The target is a type I restriction modification DNA specificity domain-containing protein from a viral metagenome, possibly a single domain of it: MTEKTLEDVCNILPRSKRNTKYGSKKGNYPFFKGSSIVDSFVDEPDYEGESLIICDSGEPNINYAYEFSASDNCYILQNKNKSLLNLKFVYYYLYNNLDIMNDLYIGNEIKHISKANIKRIKIPFPSLEKQNEIVEYCENSDMNIKQLEEEIENNKIRMIQYMKDCKKIKDLWVPYKKLQDTYIFK

The starting design is a 70-residue minibinder: NSEFYDRILDFKDRFMRSNPEAPPELRRRFRKLFRKIENSKDEDEALELMLEALRVARKFYFDFELEKDS

A model of the two together, with the target as the first chain:
Amino acid sequence: MTEKTLEDVCNILPRSKRNTKYGSKKGNYPFFKGSSIVDSFVDEPDYEGESLIICDSGEPNINYAYEFSASDNCYILQNKNKSLLNLKFVYYYLYNNLDIMNDLYIGNEIKHISKANIKRIKIPFPSLEKQNEIVEYCENSDMNIKQLEEEIENNKIRMIQYMKDCKKIKDLWVPYKKLQDTYIFK
Amino acid sequence: NSEFYDRILDFKDRFMRSNPEAPPELRRRFRKLFRKIENSKDEDEALELMLEALRVARKFYFDFELEKDS
């Protein structure tokens, strides 16, 4: 099996000029600023084209997006040659191996990873056919994972709303002791 | 309920068919997880265990397929 570096297979774009406060809670496109969790958004993307996003501070992280914006503390990587590389293969490899990146984040309080260290990250480089096969498996698994995650979250939301509805009914009608015989929540 | 139990059986079938080449010790881990899923006290516990199974299998599959090409 062949290995390549990220510099060999990706172009690293110039840094964004957006600071971390640019995004908001509203918008249809992700705004990447500091972690693998996306909780900030924009109305219009600064970037259009499949990319890997690695924010340079804190803990190892990676995101994949096609339409997005990012803060100036993120590295944005794009595919050099789609005939040789499936960028999602790199995404899944790094996501499964964030410990590789951990030693490259340097500092005491807030750790940072340099551009030089990003460039030197080694990845396996199997044939494009093998890359595509692995990505297909991972994407199918992610569909199932996301479905389960949403169901778990929806169950939590429904339970919270049920508790609120039981309290609302209890407060609305009559003194508490008259409601106990009909109260559905125990 | 019977609908959720059928879902567990379907999940197990699809999961095992997607992971035919797992080595014996990993297959034993999967069997233990499925026994826990089948014996779960509620749907939330079963869903969390299914999620664990999918995450373990994805990482194993990735590593296993890369090693086959070396």
């Amino acid at each position: 099996m062949t290995e390549k570096t990220l510099e060999d297979v990706c172009n690293i774009l110039p840094r964004s000029k957006r600071n971390t406060k640019y995004g908001s809670k509203k918008g249809n496109y992700p705004f990447f600023k500091g972690s693998s969790i996306v909780d900030s958004f924009v109305d219009e993307p600064d970037y259009e084209g499949e990319s890997l996003i690695i924010c340079d501070s804190g803990e190892p992280n990676i995101n994949y997006a096609y339409e997005f914006s990012a803060s100036d503390n993120c590295y944005i990587l794009q595919n050099k040659n789609k005939s040789l590389l499936n960028l999602k293969f790199v995404y899944y490899y790094l996501y499964n191996n964030l410990d590789i990146m951990n030693d490259l984040y340097i500092g005491n309080e807030i750790k940072h990873i340099s551009k030089a260290n990003i460039k030197r990250i080694k990845i396996p480089f199997p044939s494009l056919e093998k890359q595509n096969e692995i990505v297909e498996y991972c994407e199918n698994s992610d569909m199932n994972i996301k479905q389960l995650e949403e169901e778990i979250e929806n169950n939590k939301i429904r339970m919270i709303q049920y508790m609120k509805d039981c309290k609302k009914i209890k407060d609305l009608w009559v003194p508490y002791k008259k409601l106990q015989d009909t109260y559905i929540f125990k | 309920n019977s609908e959720f139990y059928d879902r567990i059986l379907d999940f197990k079938d699809r999961f095992m068919r997607s992971n035919p080449e797992a080595p014996p010790e990993l297959r034993r881990r999967f069997r233990k997880l499925f026994r826990k899923i089948e014996n779960s006290k509620d749907e939330d516990e079963a869903l969390e265990l299914m999620l664990e199974a999918l995450r373990v299998a994805r990482k194993f599959y990735f590593d296993f397929e890369l090693e086959k090409d070396s």

The site is mostly helical. The binder's third helix runs from the target's Glu151, Ile152 and Asn155, past Leu148, Ile145 and Tyr137, to a hydrophobic patch around Phe89, Tyr92, Tyr93 and Ile134. The binder's Arg7, in its first helix, and Asn19, in a loop, also reach the target.

All structures and binding effects here are predictions from modelled interfaces, not measurements. Each round changes the parent, the best design so far. Changed residues are always the binder's, and the partners they touch are the target's.

## Round 1: positions 44, 54 and 58

Asparagine goes in place of Asp44, tyrosine in place of Leu54 and glutamate in place of Arg58. Asp44 hydrogen-bonds to Asn155, Leu54 touches Asn144 and Ile145, and Arg58 forms a salt bridge with Asp142.

The calculation favors this variant, and it becomes the parent. Asn44 keeps its hydrogen bond, Tyr54 also reaches Leu148, and Glu58 trades the salt bridge for a hydrogen bond to Asn96. The binder's Lys59 gains one to Asn97. The larger ring may cover the target helix better, though no change is tested alone.

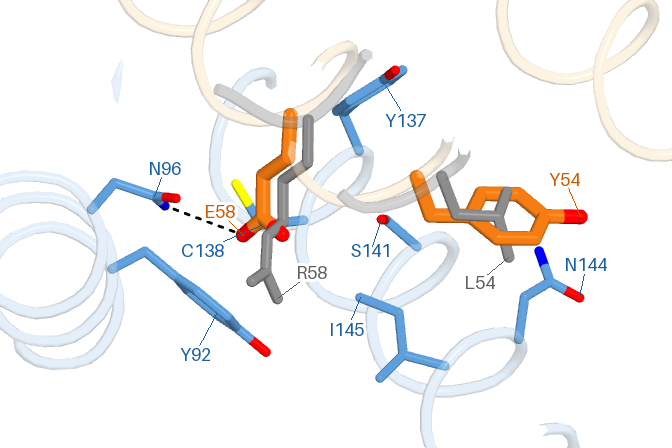
Glu58 and Tyr54 near the target's Asn96, Cys138 and Ile145, with old side chains gray, new ones orange and target residues blue. Only one of the repeated predictions is pictured each time, with dashes for its possible hydrogen bonds; the description keeps to bonds found in a majority of the models.

## Round 2: positions 51, 58 and 66

This round puts methionine in place of Leu51, leucine in place of Glu58 and glutamine in place of Leu66. Leu51 lies against Ile145, Leu148 and Glu149, Glu58 bonds to Asn96, and Leu66 nestles among Met1, Phe89, Pro124, Pro126 and Ile134.

The prediction is about level, so the parent stays. Met51 keeps the same partners, Leu58 meets Tyr137, Cys138 and Ser141, and Gln66 retains only Met1. New packing at 58 may offset the loss at 66.

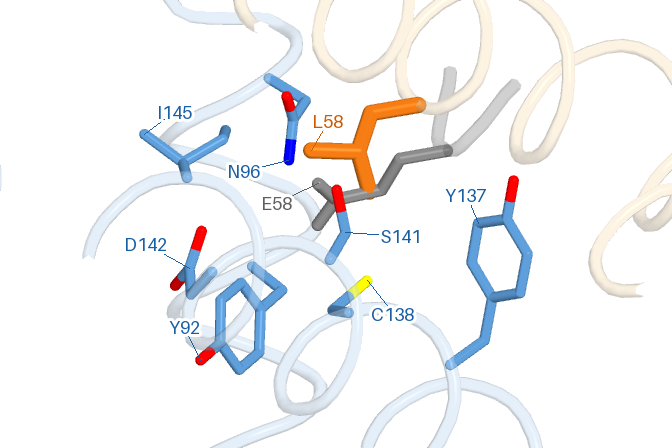
Leucine in place of Glu58, near the target's Tyr137, Cys138 and Ser141.

## Round 3: positions 61 and 62

Glutamine comes in place of Tyr61, which touches Ile134 and Tyr137, and isoleucine in place of Phe62, which sits among Phe89, Tyr92, Tyr93, Ile134 and Cys138.

The model sees little difference, and neither is kept. Gln61 holds only Tyr137, Ile62 contacts Tyr92, Asn96 and Cys138, and the binder's Leu66 picks up Tyr93. The patch apparently accepts an aliphatic side chain at 62.

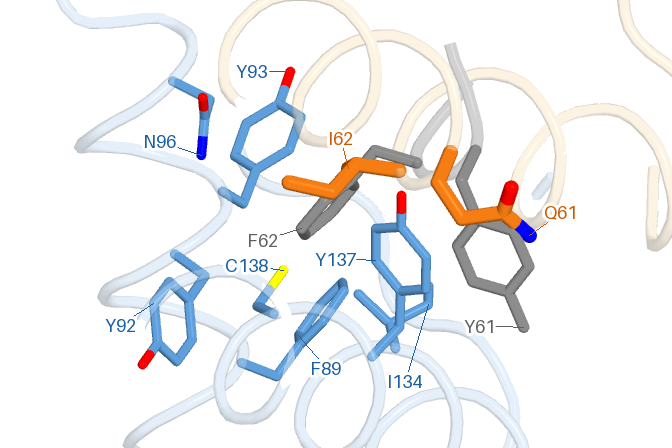
Ile62 and Gln61 beside the target's Tyr92, Tyr93, Ile134 and Tyr137.

## Round 4: positions 19, 61 and 65

The changes are aspartate in place of Asn19, arginine in place of Tyr61 and phenylalanine in place of Glu65. Asn19 hydrogen-bonds to Tyr137, Tyr61 touches that ring and Ile134, and Glu65 pairs with Lys130.

This variant comes out far behind in the prediction. Asp19 has no stable partner, Arg61 keeps only Tyr137, and Phe65 lies against Ile134 and Tyr137. Losing the loop's hydrogen bond while adding charges near Tyr137 is a plausible cause.

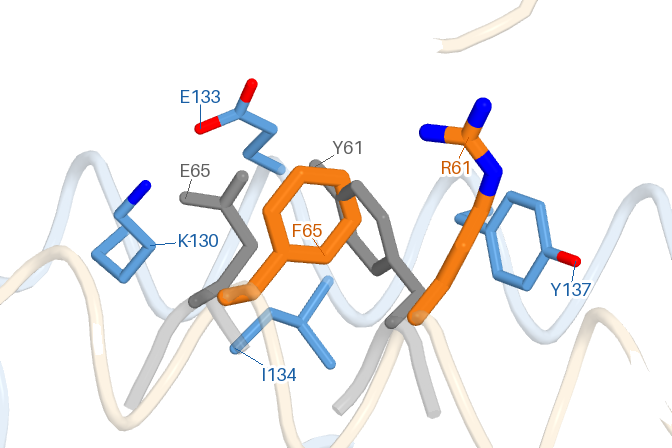
Phe65 and Arg61 near the target's Lys130, Ile134 and Tyr137.

## Round 5: positions 14, 58 and 65

Serine goes in place of Arg14, threonine in place of Glu58 and tryptophan in place of Glu65. Arg14 only grazes Asn144 and Gln147, while the glutamates engage Asn96 and Lys130, respectively.

Predicted binding is essentially unchanged, and the parent stands. Ser14 makes no lasting contact, Thr58 hydrogen-bonds to Ser141, and Trp65 rests against Lys130 and Ile134. Both glutamates' polar interactions seem replaceable.

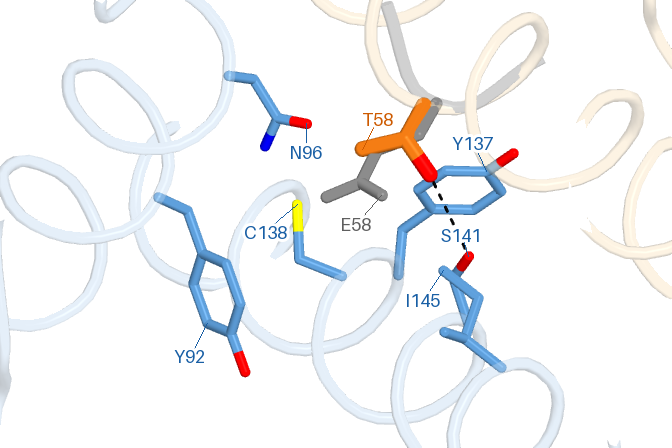
Threonine in place of Glu58, near the target's Asn96, Tyr137 and Ser141.

## Round 6: positions 7 and 47

Lysine stands in place of Arg7, which forms a salt bridge with Glu151, and phenylalanine in place of Leu47, which touches Glu151 and Ile152.

By the model, this variant is less likely to bind. Phe47 adds Leu148, but Lys7 hardly reaches Glu151. Keeping the charge may not be enough: arginine's longer, forked side chain probably holds the carboxylate better. The bulkier ring could also contribute.

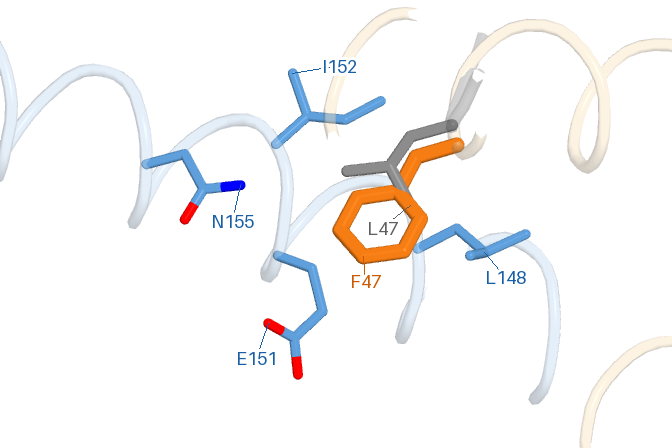
Phenylalanine in place of Leu47, beside the target's Leu148, Glu151 and Ile152.

## Round 7: positions 58 and 69

Here tyrosine goes in place of Glu58, which contacts Asn96 and Cys138, and alanine in place of Asp69, which touches Lys130.

The calculation rates the variant about even with the parent, which stays. Tyr58 keeps the Asn96 hydrogen bond and adds Tyr137 and Ser141, while Ala69 still touches Lys130. The binder's Lys59 loses its bond to Asn97, perhaps cancelling any gain.

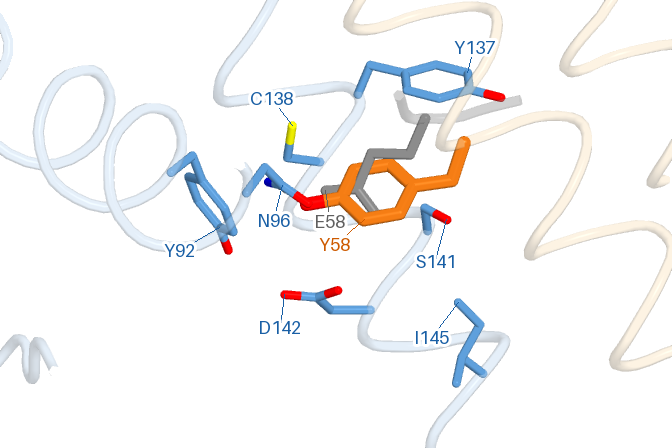
Tyrosine in place of Glu58, among the target's Asn96, Tyr137, Cys138 and Ser141.

## Round 8: positions 7 and 62

Tyrosine is tried in place of both Arg7, the partner of Glu151, and Phe62, in the hydrophobic patch.

The pair is strongly disfavored by the calculation. The binder cannot be placed reliably, so there are no new contacts to interpret. Tyrosine cannot form the salt bridge, and a hydroxyl may be costly to bury at 62; either could be responsible.

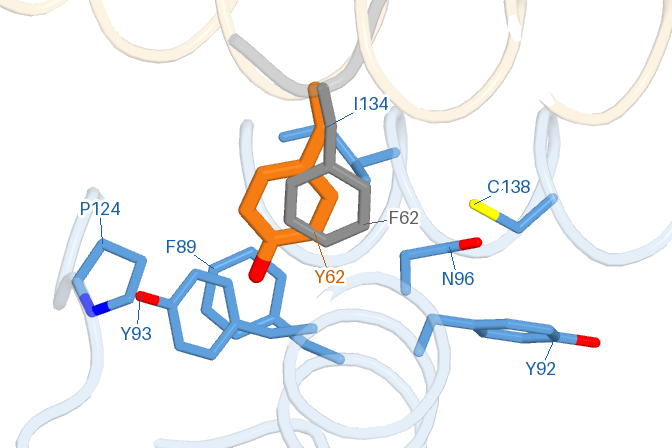
Tyrosine in place of Phe62, near the target's Phe89, Tyr92, Tyr93 and Ile134.

## Round 9: positions 18, 61 and 65

Isoleucine comes in place of Ser18, phenylalanine in place of Tyr61 and tryptophan in place of Glu65. Ser18 brushes Tyr137 and Asn144, Tyr61 touches Ile134 and Tyr137, and Glu65 pairs with Lys130.

The result is a near tie in the prediction, and nothing carries forward. Ile18 meets Ser141, Phe61 touches Tyr137, and Trp65 contacts Ile134, with a backbone hydrogen bond linking it to Lys130. The hydroxyl at 61 appears dispensable.

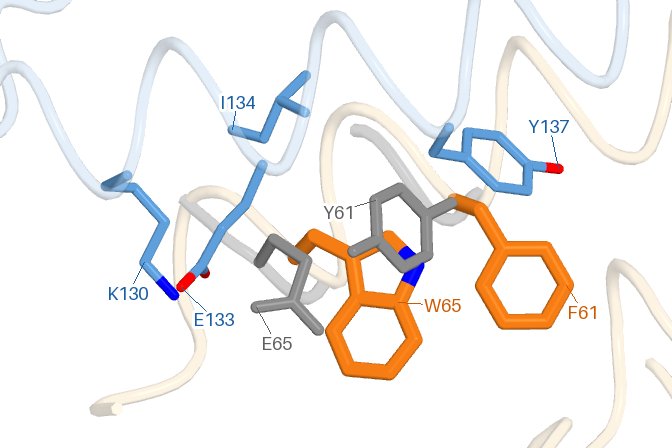
Trp65 and Phe61 near the target's Lys130, Ile134 and Tyr137.

## Round 10: positions 7, 51 and 61

This variant has glutamine in place of Arg7, glutamate in place of Leu51 and isoleucine in place of Tyr61. The old residues contact Glu151, the Ile145 and Leu148 surface, and Ile134 with Tyr137, respectively.

It is computed to be highly unfavorable, and no trustworthy complex emerges. Besides the missing salt bridge, a likely problem is a carboxylate at 51 facing hydrophobic side chains and the like-charged Glu149.

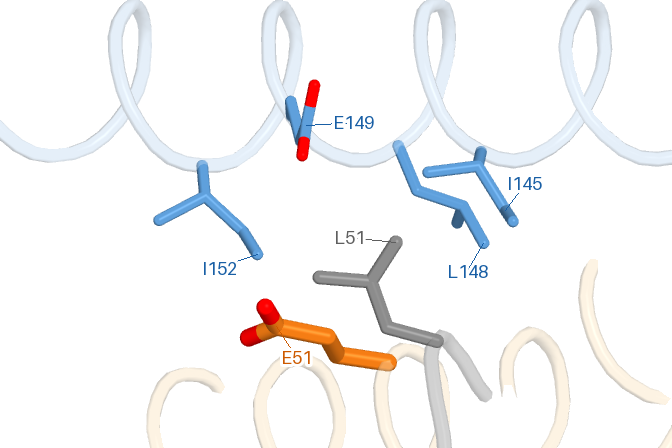
Glutamate in place of Leu51, laid onto the parent's pose beside the target's Ile145, Leu148 and Glu149.

## Round 11: positions 14 and 62

Asparagine goes in place of the lightly engaged Arg14, and histidine in place of Phe62 in the hydrophobic patch.

The variant falls behind in the prediction. Asn14 has no settled contact, and His62 keeps Phe89, Tyr93 and Ile134 but loses Tyr92 and Cys138. Since round 5 tolerates losing Arg14, the smaller, more polar ring at 62 is the likelier cause.

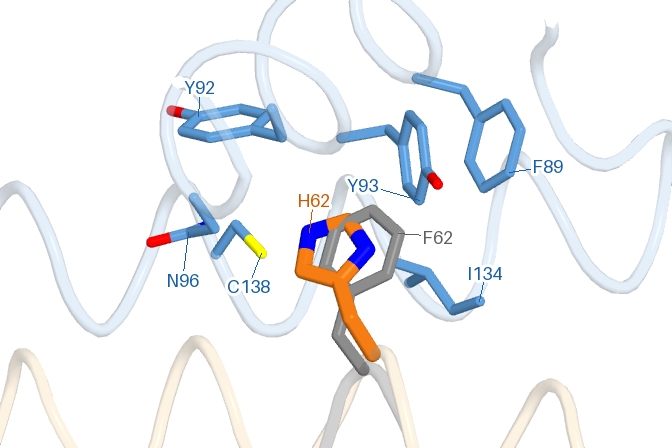
Histidine in place of Phe62, among the target's Phe89, Tyr93 and Ile134.

## Round 12: positions 14, 43 and 62

Alanine goes in place of both Arg14 and Glu43, and glycine in place of Phe62. Arg14 skims the target, Glu43 lies near the like-charged Glu151, and Phe62 fills the patch.

The model finds this design much less likely to bind and gives it no dependable position. Glycine probably leaves the patch empty and loosens the helix, outweighing any relief from charge repulsion.

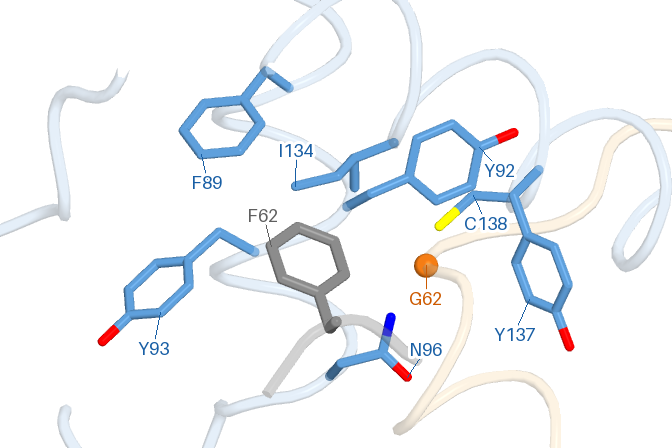
Glycine in place of Phe62, laid onto the parent's pose near the target's Phe89, Tyr92 and Tyr93.

## Round 13: positions 43, 65 and 69

The round puts aspartate in place of Glu43, threonine in place of Glu65 and asparagine in place of Asp69. Glu43 is close to Glu151, and the other two contact Lys130.

The computed outcome hardly moves, so the parent remains. Asp43 grazes Asn155, and Thr65 and Asn69 still touch Lys130. The salt bridge from 65 may be worth little because the target's nearby Glu133 repels the same glutamate.

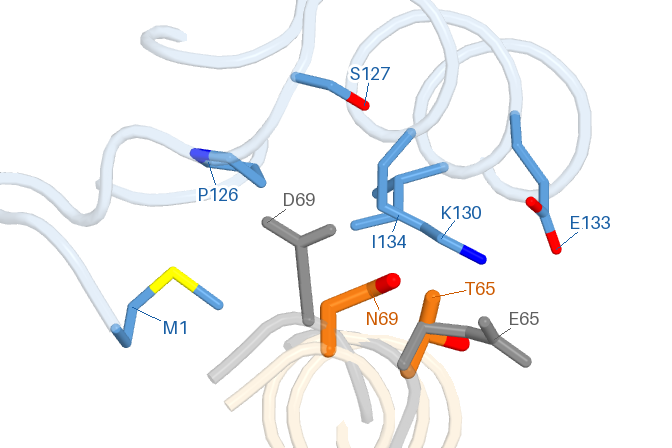
Thr65 and Asn69 near the target's Lys130, Glu133 and Ile134.

## Round 14: positions 19, 47 and 55

Valine comes in place of Asn19, and methionine in place of both Leu47 and Arg55. Asn19 bonds to Tyr137, Leu47 touches Glu151 and Ile152, and Arg55 pairs with Glu149.

The calculation heavily disfavors the combination. Met47 adds Leu148, but Val19 loses hold of the target and Met55 only brushes Ile145. As in round 4, the binder's Glu58 also leaves Asn96. That shared pattern suggests Asn19 helps seat the binder.

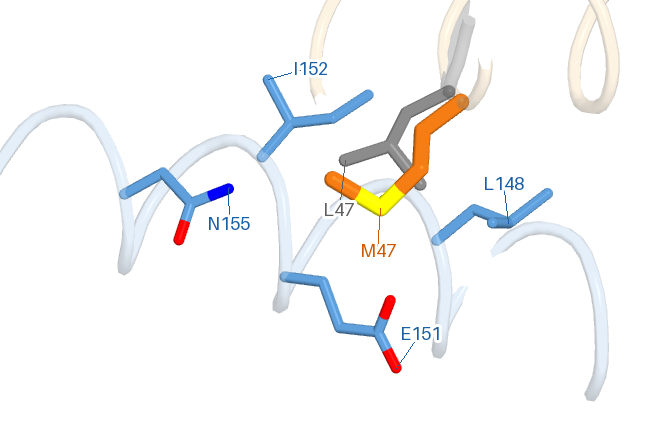
Methionine in place of Leu47, beside the target's Leu148, Glu151 and Ile152.

## Round 15: positions 51 and 61

Isoleucine goes in place of Leu51, which touches Ile145, Leu148 and Glu149, and phenylalanine in place of Tyr61, which touches Ile134 and Tyr137.

This pair comes out ahead in the prediction and becomes the parent. Ile51 keeps only its hydrophobic partners, and Phe61 retains the tyrosine's contacts. The binder's Asn44 gains Ile152, while its Arg55 loses the Glu149 salt bridge. A better nonpolar fit is possible, but the contacts do not clearly explain the gain.

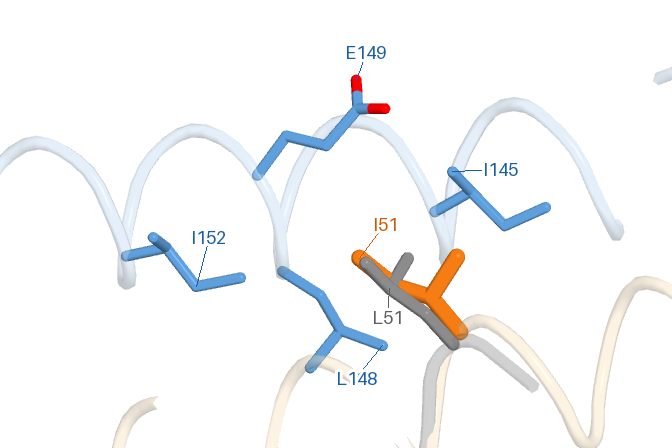
Isoleucine in place of Leu51, facing the target's Ile145, Leu148 and Glu149.

## Round 16: positions 47, 61 and 66

Valine goes in place of both Leu47 and Leu66, and tryptophan in place of Phe61. Leu47 touches Glu151 and Ile152, Phe61 meets Ile134 and Tyr137, and Leu66 lies at the patch's edge.

By the model, binding becomes far less likely. Val47 trades Glu151 for Leu148, Trp61 loses Ile134, and Val66 loses Pro126 and Ile134. Round 2 tolerates greater losses at 66, so the cause may be combined, perhaps including valine's poor helix propensity.

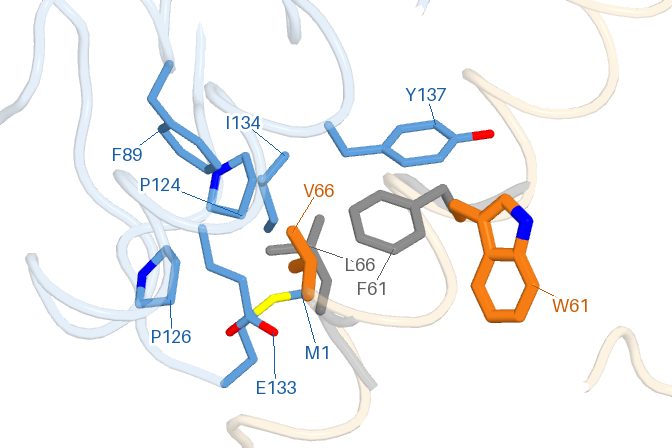
Val66 and Trp61 near the target's Phe89, Pro126, Ile134 and Tyr137.

## Round 17: positions 47, 62 and 69

Arginine comes in place of Leu47, isoleucine in place of Phe62 and glutamate in place of Asp69. Leu47 contacts Glu151 and Ile152, Phe62 occupies the patch, and Asp69 now touches Pro126.

The changes are computed to be favorable and are kept. Arg47 lies along Leu148 and Ile152 and forms a salt bridge with Glu151. Ile62 meets Tyr92, Asn96 and Cys138, and Glu69 reaches Met1, Pro126 and Lys130. Arginine's nonpolar stem and charged tip seem well matched to this mixed surface, although the credit cannot be separated.

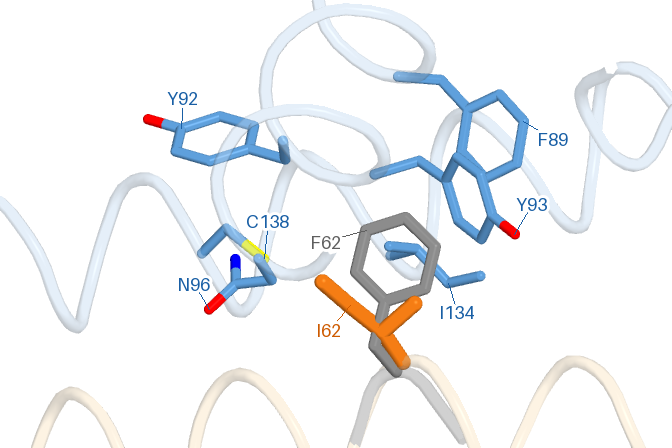
Isoleucine in place of Phe62, near the target's Tyr92, Asn96 and Cys138.

## What the predictions favor

The best design carries the changes from rounds 1, 15 and 17. It comes out far ahead of the start in the prediction, with a confidently modelled interface: NSEFYDRILDFKDRFMRSNPEAPPELRRRFRKLFRKIENSKDENEARELMIEAYRVAEKFFIDFELEKES

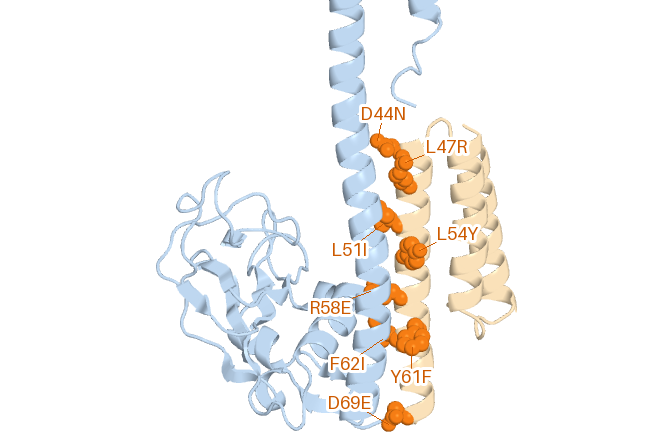
The final complex, with the target pale blue, the binder pale orange and side chains that differ from the start as orange spheres.

The predictions favor a helix with a largely nonpolar face. On the binder, Ile51 and Tyr54 cover the target's Ile145 and Leu148, and Phe61 meets Ile134 and Tyr137. Isoleucine or phenylalanine at 62 occupies the hydrophobic patch, supported by Leu66.

Polar contacts flank that face: the binder's Arg7 and Arg47 pair with the target's Glu151, Asn19 bonds to Tyr137, and Asn44 to Asn155. Every variant replacing Arg7 or Asn19 is disfavored, though always alongside other changes. Binder positions 58, 65 and 69 accept varied side chains.

The calculations argue against giving up Arg7 or Asn19, placing an acid at 51, or putting glycine or a polar ring at 62. Valines at 47 and 66 combined with tryptophan at 61 are also best avoided.